Side-chain swaps in a nanobody designed against 5-carboxymethyl-2-hydroxymuconate isomerase

A lysine stands out on the helical surface of bacterial 5-carboxymethyl-2-hydroxymuconate isomerase, the target of this nanobody, offering a partner to both acidic side chains and backbone carbonyls. All structures and effects described here are computed, and none is confirmed by experiment.

Target sequence: MPNVTIYIPMEQMPCDQRLAELSSDCTKLCTRVLAAELDNVHVIFVDVRHGRGHPVFAEVQYRLETFRTPEVMNRFMEALEDAIARCTGLTARIRCFGYGASNIHARS

Starting nanobody sequence: QLQLVESGGGLVQAGGSMRLSCAASRNIKNYEVGWHRQAPGKQRELVAKILYGVTRYADSVKGRFTISRDNTKNTVYLQMNSLKVEDTAVYYCAAEGLSTDDTYWGQGTQVTVSS

Predicted starting complex, target first:
Amino acid sequence: MPNVTIYIPMEQMPCDQRLAELSSDCTKLCTRVLAAELDNVHVIFVDVRHGRGHPVFAEVQYRLETFRTPEVMNRFMEALEDAIARCTGLTARIRCFGYGASNIHARS
Amino acid sequence: QLQLVESGGGLVQAGGSMRLSCAASRNIKNYEVGWHRQAPGKQRELVAKILYGVTRYADSVKGRFTISRDNTKNTVYLQMNSLKVEDTAVYYCAAEGLSTDDTYWGQGTQVTVSS
């Protein structure tokens, strides 16, 4: 963690260059705003059929840390919204879900 | 191309305060902006950085220096309080974009702290 999953309507999926830029933006936001170690950052893009609501949904799973306050998470979500808009031209709904270390079981 | 111009440096007495400004030639909202300093004969070191309002500080300046950003003016500030002689250096503004690894540097402003 952080795990960043961005669901983008398949007919509005940006080109590979834009996705690479968005991947770089998301990675740097994780390391610089959330203070994540690079090796723990995971970013994926998923083609979807849009049903209802904002065209893009971004889901972030992150480890709770004392320095990841509600204010820091609000700033992270603002920055992620801006990055998605720059790269896709689309409005995103963003949800960040925090987990305590004892509730995270991981295997690489 | 992004141009950065530092201002606000000069001579100040120990214990005094000074504010540095870094004016950018265009919008820098999606840039991480930082202040670095280089004392004579030493390597350039990070002082403070800011991205979307989230700040980081070198241990040597924590509690004395504050970085802030005004996106309406494309300007980043470094408020330096309780200045010490060891804060004497050339202070450089740097900006790094999120989408690339390019770093843009200003030409620097001298800060001299006299005892």

Residues are numbered sequentially along each chain, without an antibody scheme. The lysine, target K28, hydrogen-bonds to the binder's CDR3 backbone at G97, L98 and T100 and forms salt bridges with binder E96 and D101. Nearby, target R32 pairs with binder E32 and E96, while target E78 and D82 receive binder K29 and Y52. Each mutant is compared with the parent sequence, the best design up to that point.

(1) R56P in CDR2 is combined with G97S and T100V in CDR3, and the mutant is expected to be a far weaker binder. In the parent, binder R56 has no stable partner, whereas G97 and T100 bond to target K28 through their backbones. The mutant cannot be placed reliably on the target. Altered loop shapes are a plausible cause, but no single swap can be blamed.

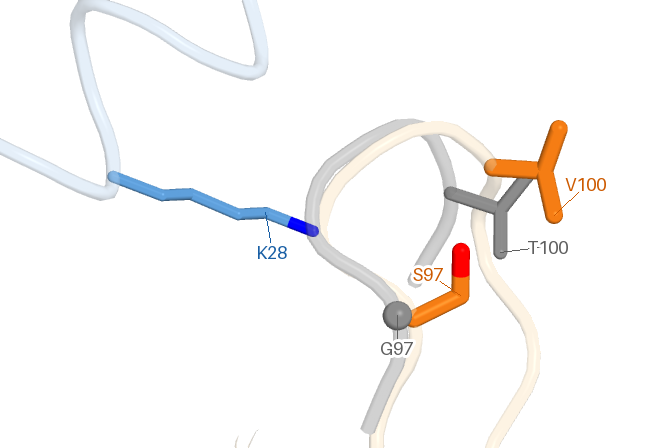
T100V and G97S are overlaid on the parent's pose near target K28, with old side chains in gray, new ones in orange and target residues in blue. Only one of the repeated predictions is pictured each time, with dashes for its possible hydrogen bonds; some don't hold up in repeat predictions, and the text doesn't count them.

(2) For G97D alone, the predicted effect is strongly negative. The glycine's backbone hydrogen bond to target K28 disappears, and the aspartate only grazes the lysine despite its opposite charge. Binder E96 also loses its salt bridge to K28, and binder L98 loses its backbone bond to target S24 and its packing against D25. A side chain here appears to disturb the surrounding loop.

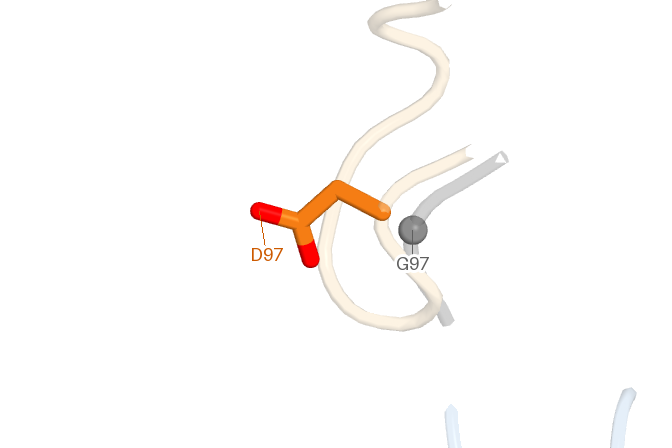
G97D is shown with no target residue near enough to be drawn.

(3) G97A makes the nanobody far less likely to bind, by the model. Only a methyl group is added where the backbone meets target K28, yet no dependable complex emerges. Together with the aspartate result, this suggests that the loop needs either glycine's small size or the backbone angles it permits.

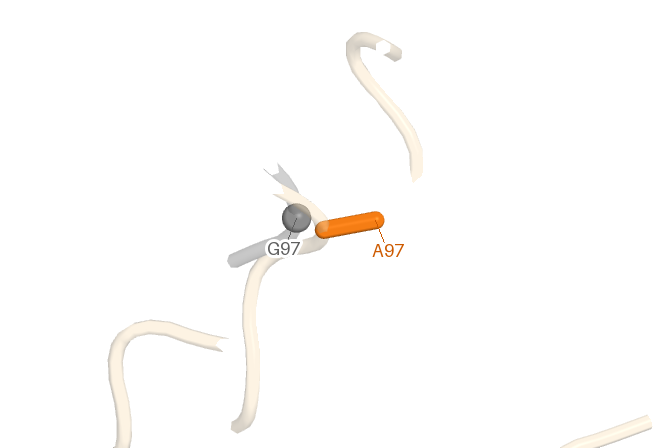
G97A appears in close-up, without any target residue in drawing range.

(4) Pairing Y52Q in CDR2 with E96D in CDR3 has a large negative predicted effect. The parent's tyrosine lies against target E78, A79 and D82 and hydrogen-bonds to D82, while its glutamate bridges target K28 and R32. Glutamine gives up the broad aromatic surface, and aspartate shortens the acid's reach. The mutant's placement is uncertain, and the two contributions cannot be separated here.

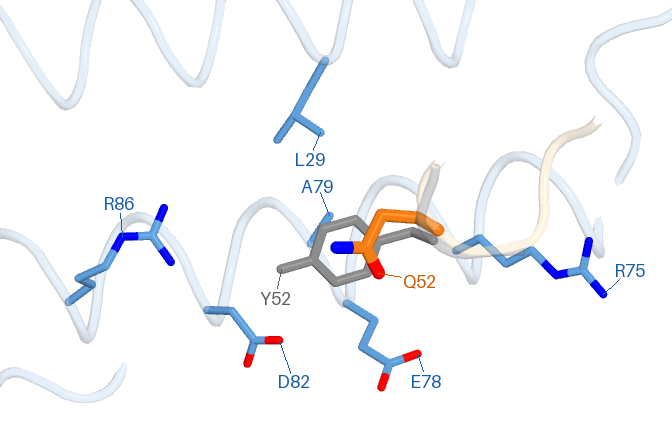
Y52Q is shown among target L29, R75, E78, A79, D82 and R86.

(5) With N30D in CDR1 and E96W in CDR3, the nanobody is expected to be a much weaker binder. Binder N30 rests against target R86 in the parent, and E96 supplies a charge between target K28 and R32. Tryptophan replaces that charge with a bulky ring, which may be why no convincing pose is found, although N30D could also contribute.

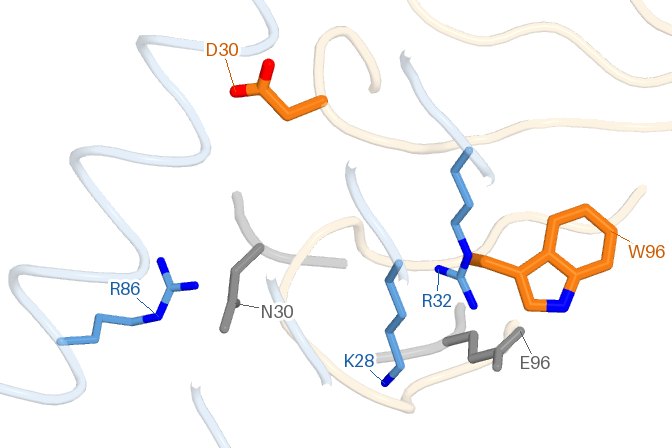
E96W and N30D are drawn with target K28, R32 and R86.

(6) The adjacent swaps E96D and G97Y leave the mutant much less likely to bind, by the model. Both parent residues engage target K28, and the mutant has no well-defined position on the target. Since even alanine is poorly tolerated at binder position 97, the tyrosine is a reasonable suspect.

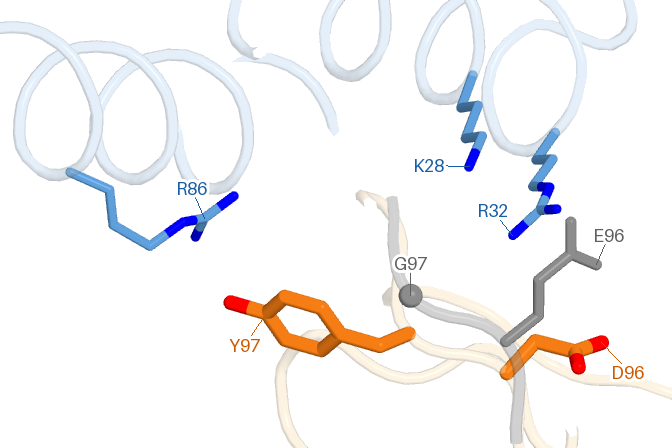
E96D and G97Y appear beside target K28, R32 and R86.

(7) When Y52E accompanies E96D, the predicted effect is strongly negative. The mutant yields no trustworthy complex from which to read new contacts. In the parent's geometry, however, Y52E would remove the ring lying against target E78 and D82 and put a negative charge beside those acids, so repulsion may add to lost packing.

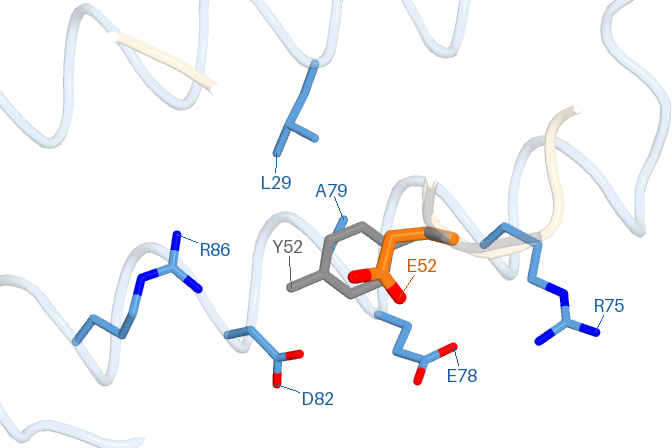
Y52E is superimposed on the parent's pose, with target residues including E78, A79 and D82.

(8) The mutant carrying N30R, R56H and E96D is expected to be a stronger binder. Binder R30 keeps the asparagine's contact with target R86 and adds a salt bridge to target D25, though it brings like charges close together. Binder H56, like the arginine before it, has no stable partner. D96 gives up the glutamate's salt bridges and only brushes target R32, while binder L98 and S99 lose their packing against target D25 and E21, respectively. The new salt bridge may outweigh these losses, but no swap is isolated. All three enter the parent sequence.

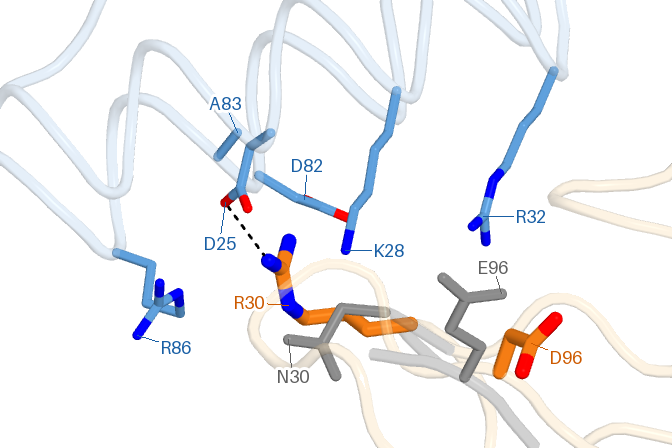
N30R and E96D are shown with target D25, K28, R32, D82, A83 and R86.

(9) For the reversal D96E, the predicted effect is about neutral. The longer acid regains salt bridges to target K28 and R32, so the contacts do not explain the unchanged outcome. Either acid seems acceptable in this background, which points to the accompanying swaps as the likelier causes in mutants 4, 6, 7 and 8. The parent sequence keeps D96.

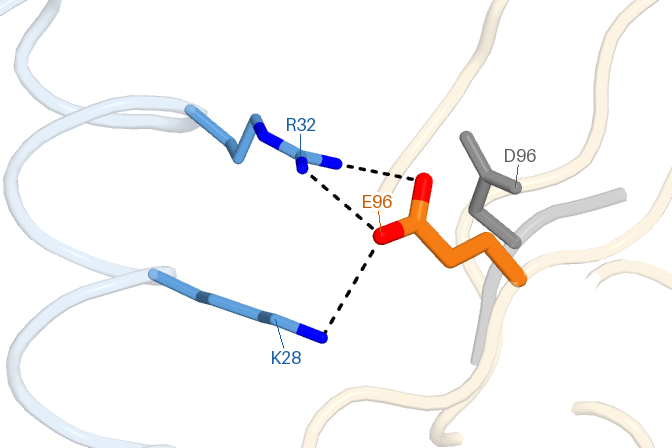
D96E is drawn alongside target K28 and R32.

(10) R30Q makes the nanobody more likely to bind, by the model. Glutamine forfeits the salt bridge to target D25, but lies against target D82 and R86 and hydrogen-bonds to R86. Binder L98 and S99 also recover their packing against target D25 and E21. Replacing a positive charge beside R86 with a neutral hydrogen-bonding partner probably helps, as may the closer seating of CDR3. Q30 is carried forward.

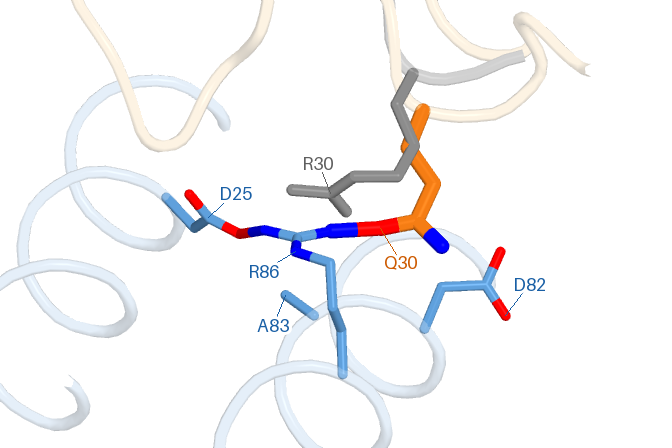
R30Q appears with target D25, D82, A83 and R86.

(11) Together, Y52D, G97Y and L98D have a strongly negative predicted effect. In this parent, binder L98 nestles against target D25, K28, L29 and R32, Y52 covers target E78, A79 and D82, and G97 makes only slight contact with K28. No reliable pose results. Each swap is a plausible liability, since two packing side chains become acids near target acids and the glycine gives way to a large ring.

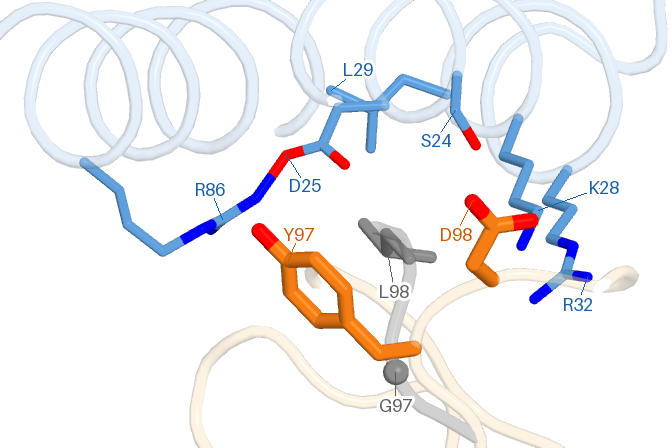
L98D and G97Y are overlaid on the parent's pose near target S24, D25, K28, L29, R32 and R86.

(12) E32D in CDR1 is combined with H56R in CDR2, and the predicted effect is positive. Binder D32 preserves the glutamate's packing and salt bridge with target R32. Unlike the histidine, the restored binder R56 lies against that same target arginine and hydrogen-bonds to its backbone. Binder Q30 and L98 lose packing against target R86 and L29, respectively. Because R56 has no stable contact in the starting design, its role may depend on the other swaps, and neither change can take sole credit. Both join the parent sequence.

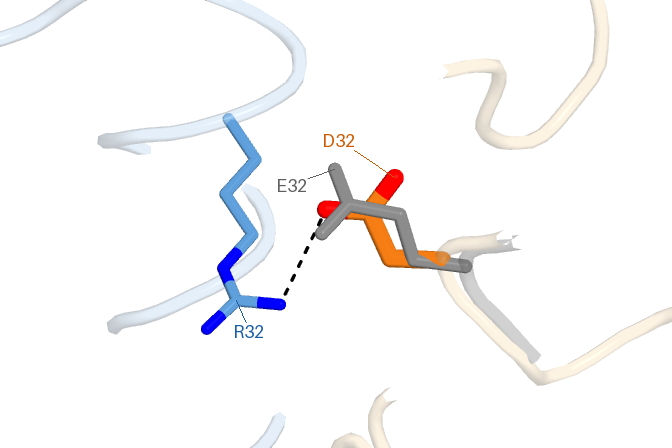
Binder swap E32D is shown next to target R32.

(13) A mutant with Q30D and R56N is expected to be a far weaker binder. The swaps replace the glutamine bonded to target R86 and the arginine that reaches the backbone of target R32, and the complex becomes uncertain. Both new side chains may be too short for those roles. Aspartate might seem a natural partner for R86, but both mutants containing it at position 30 fare poorly, each with another swap present.

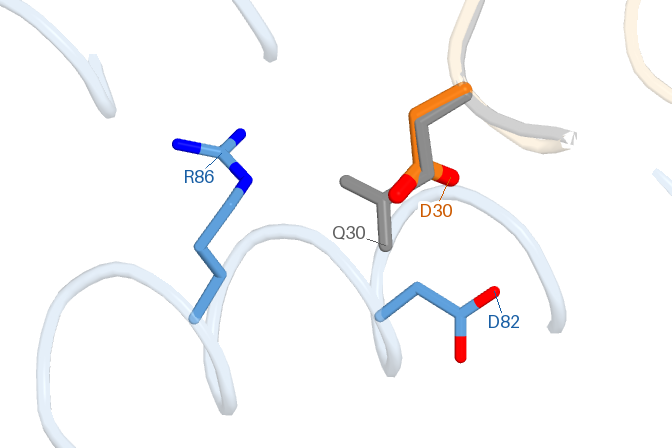
Q30D is placed on the parent's pose beside target D82 and R86.

(14) With V54T in CDR2 and L98I in CDR3, the nanobody is much less likely to bind, by the model. The parent's V54 sits against target V33 and R75, while L98 lies against target D25 and K28 and bonds through its backbone to S24 and K28. Both swaps roughly preserve size, yet the mutant has no dependable placement. Threonine's polarity or isoleucine's branching near the backbone could be responsible.

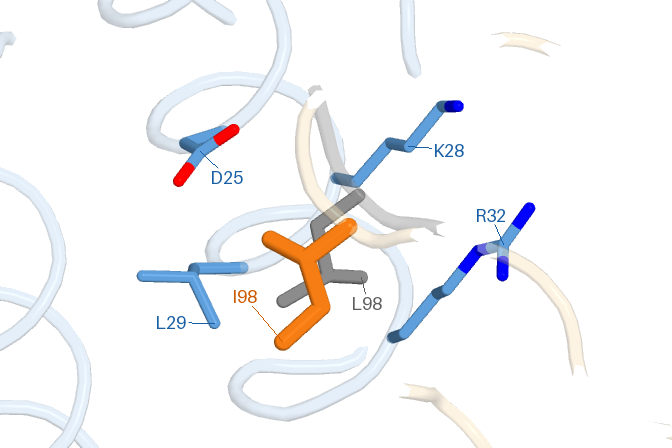
L98I is superimposed on the parent's pose with target D25, K28, L29 and R32.

(15) For L51W, S99Y and D101E, the predicted effect is large and negative. In the parent, binder L51 contacts target R32 and V33, S99 touches target E21 and hydrogen-bonds to D25 and R86, and D101 pairs with target K28. Every replacement is larger, so crowding is plausible, although there is no credible mutant pose to confirm it.

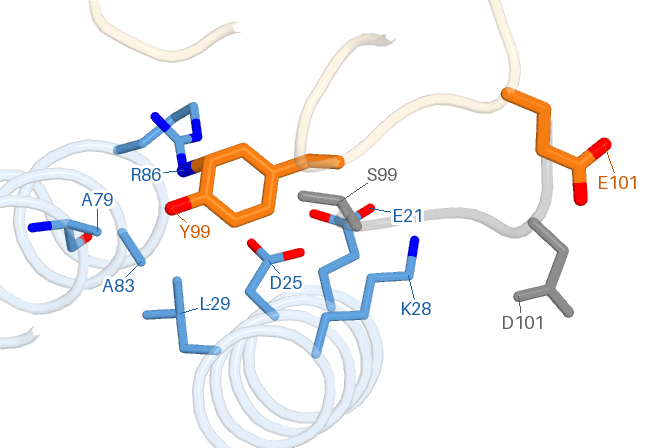
S99Y and D101E are drawn with target residues including E21, D25, K28 and R86.

(16) D32Q with V54E gives a mutant expected to be a much weaker binder. The first swap removes the charge that pairs with target R32, and the second puts a charge where valine lies against target V33 and R75. Either could account for the lack of a reliable complex, and any attraction between the new glutamate and R75 appears insufficient to compensate.

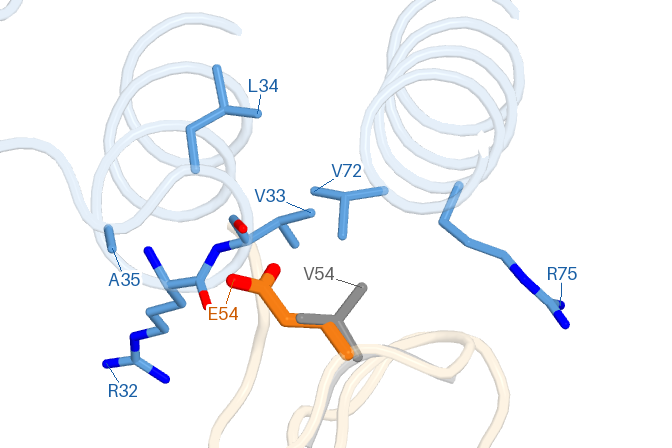
V54E is overlaid on the parent's pose among target R32, V33, L34, A35, V72 and R75.

The best design overall is mutant 12, which differs from the start by N30Q, E32D and E96D. It is expected to be a far stronger binder than the starting nanobody, and its interface is predicted with confidence.

Final nanobody sequence: QLQLVESGGGLVQAGGSMRLSCAASRNIKQYDVGWHRQAPGKQRELVAKILYGVTRYADSVKGRFTISRDNTKNTVYLQMNSLKVEDTAVYYCAADGLSTDDTYWGQGTQVTVSS

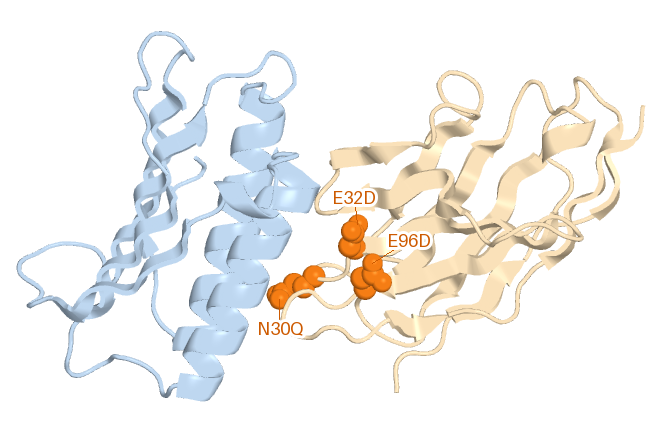
The whole final complex shows the target in pale blue and the binder in pale orange, with the side chains that differ from the start as orange spheres.

The predictions favor a binder whose CDR3 backbone gathers around target K28, with glycine at position 97, the clearest requirement from single swaps. The favored loop also retains leucine at 98 for packing, a small hydrogen-bonding serine at 99 and aspartate at 101 opposite the lysine. Target R32 is best met by acids at binder positions 32 and 96, with either length tolerated at 96, and the preferred design combines D32 with R56. Beside target R86, neutral glutamine at binder position 30 is favored over arginine. Binder K29, never varied, and the aromatic Y52 engage target E78 and D82, while the nonpolar L51 and V54 cover target V33.

The predictions argue most directly against adding a side chain at binder position 97. More tentatively, because these swaps occur only in combination, they disfavor acids at 30, 52, 54 and 98, bulky rings at 51, 96 and 99, loss of the ring at 52 or the charge at 32, and even modest changes of polarity or branching at 54 and 98.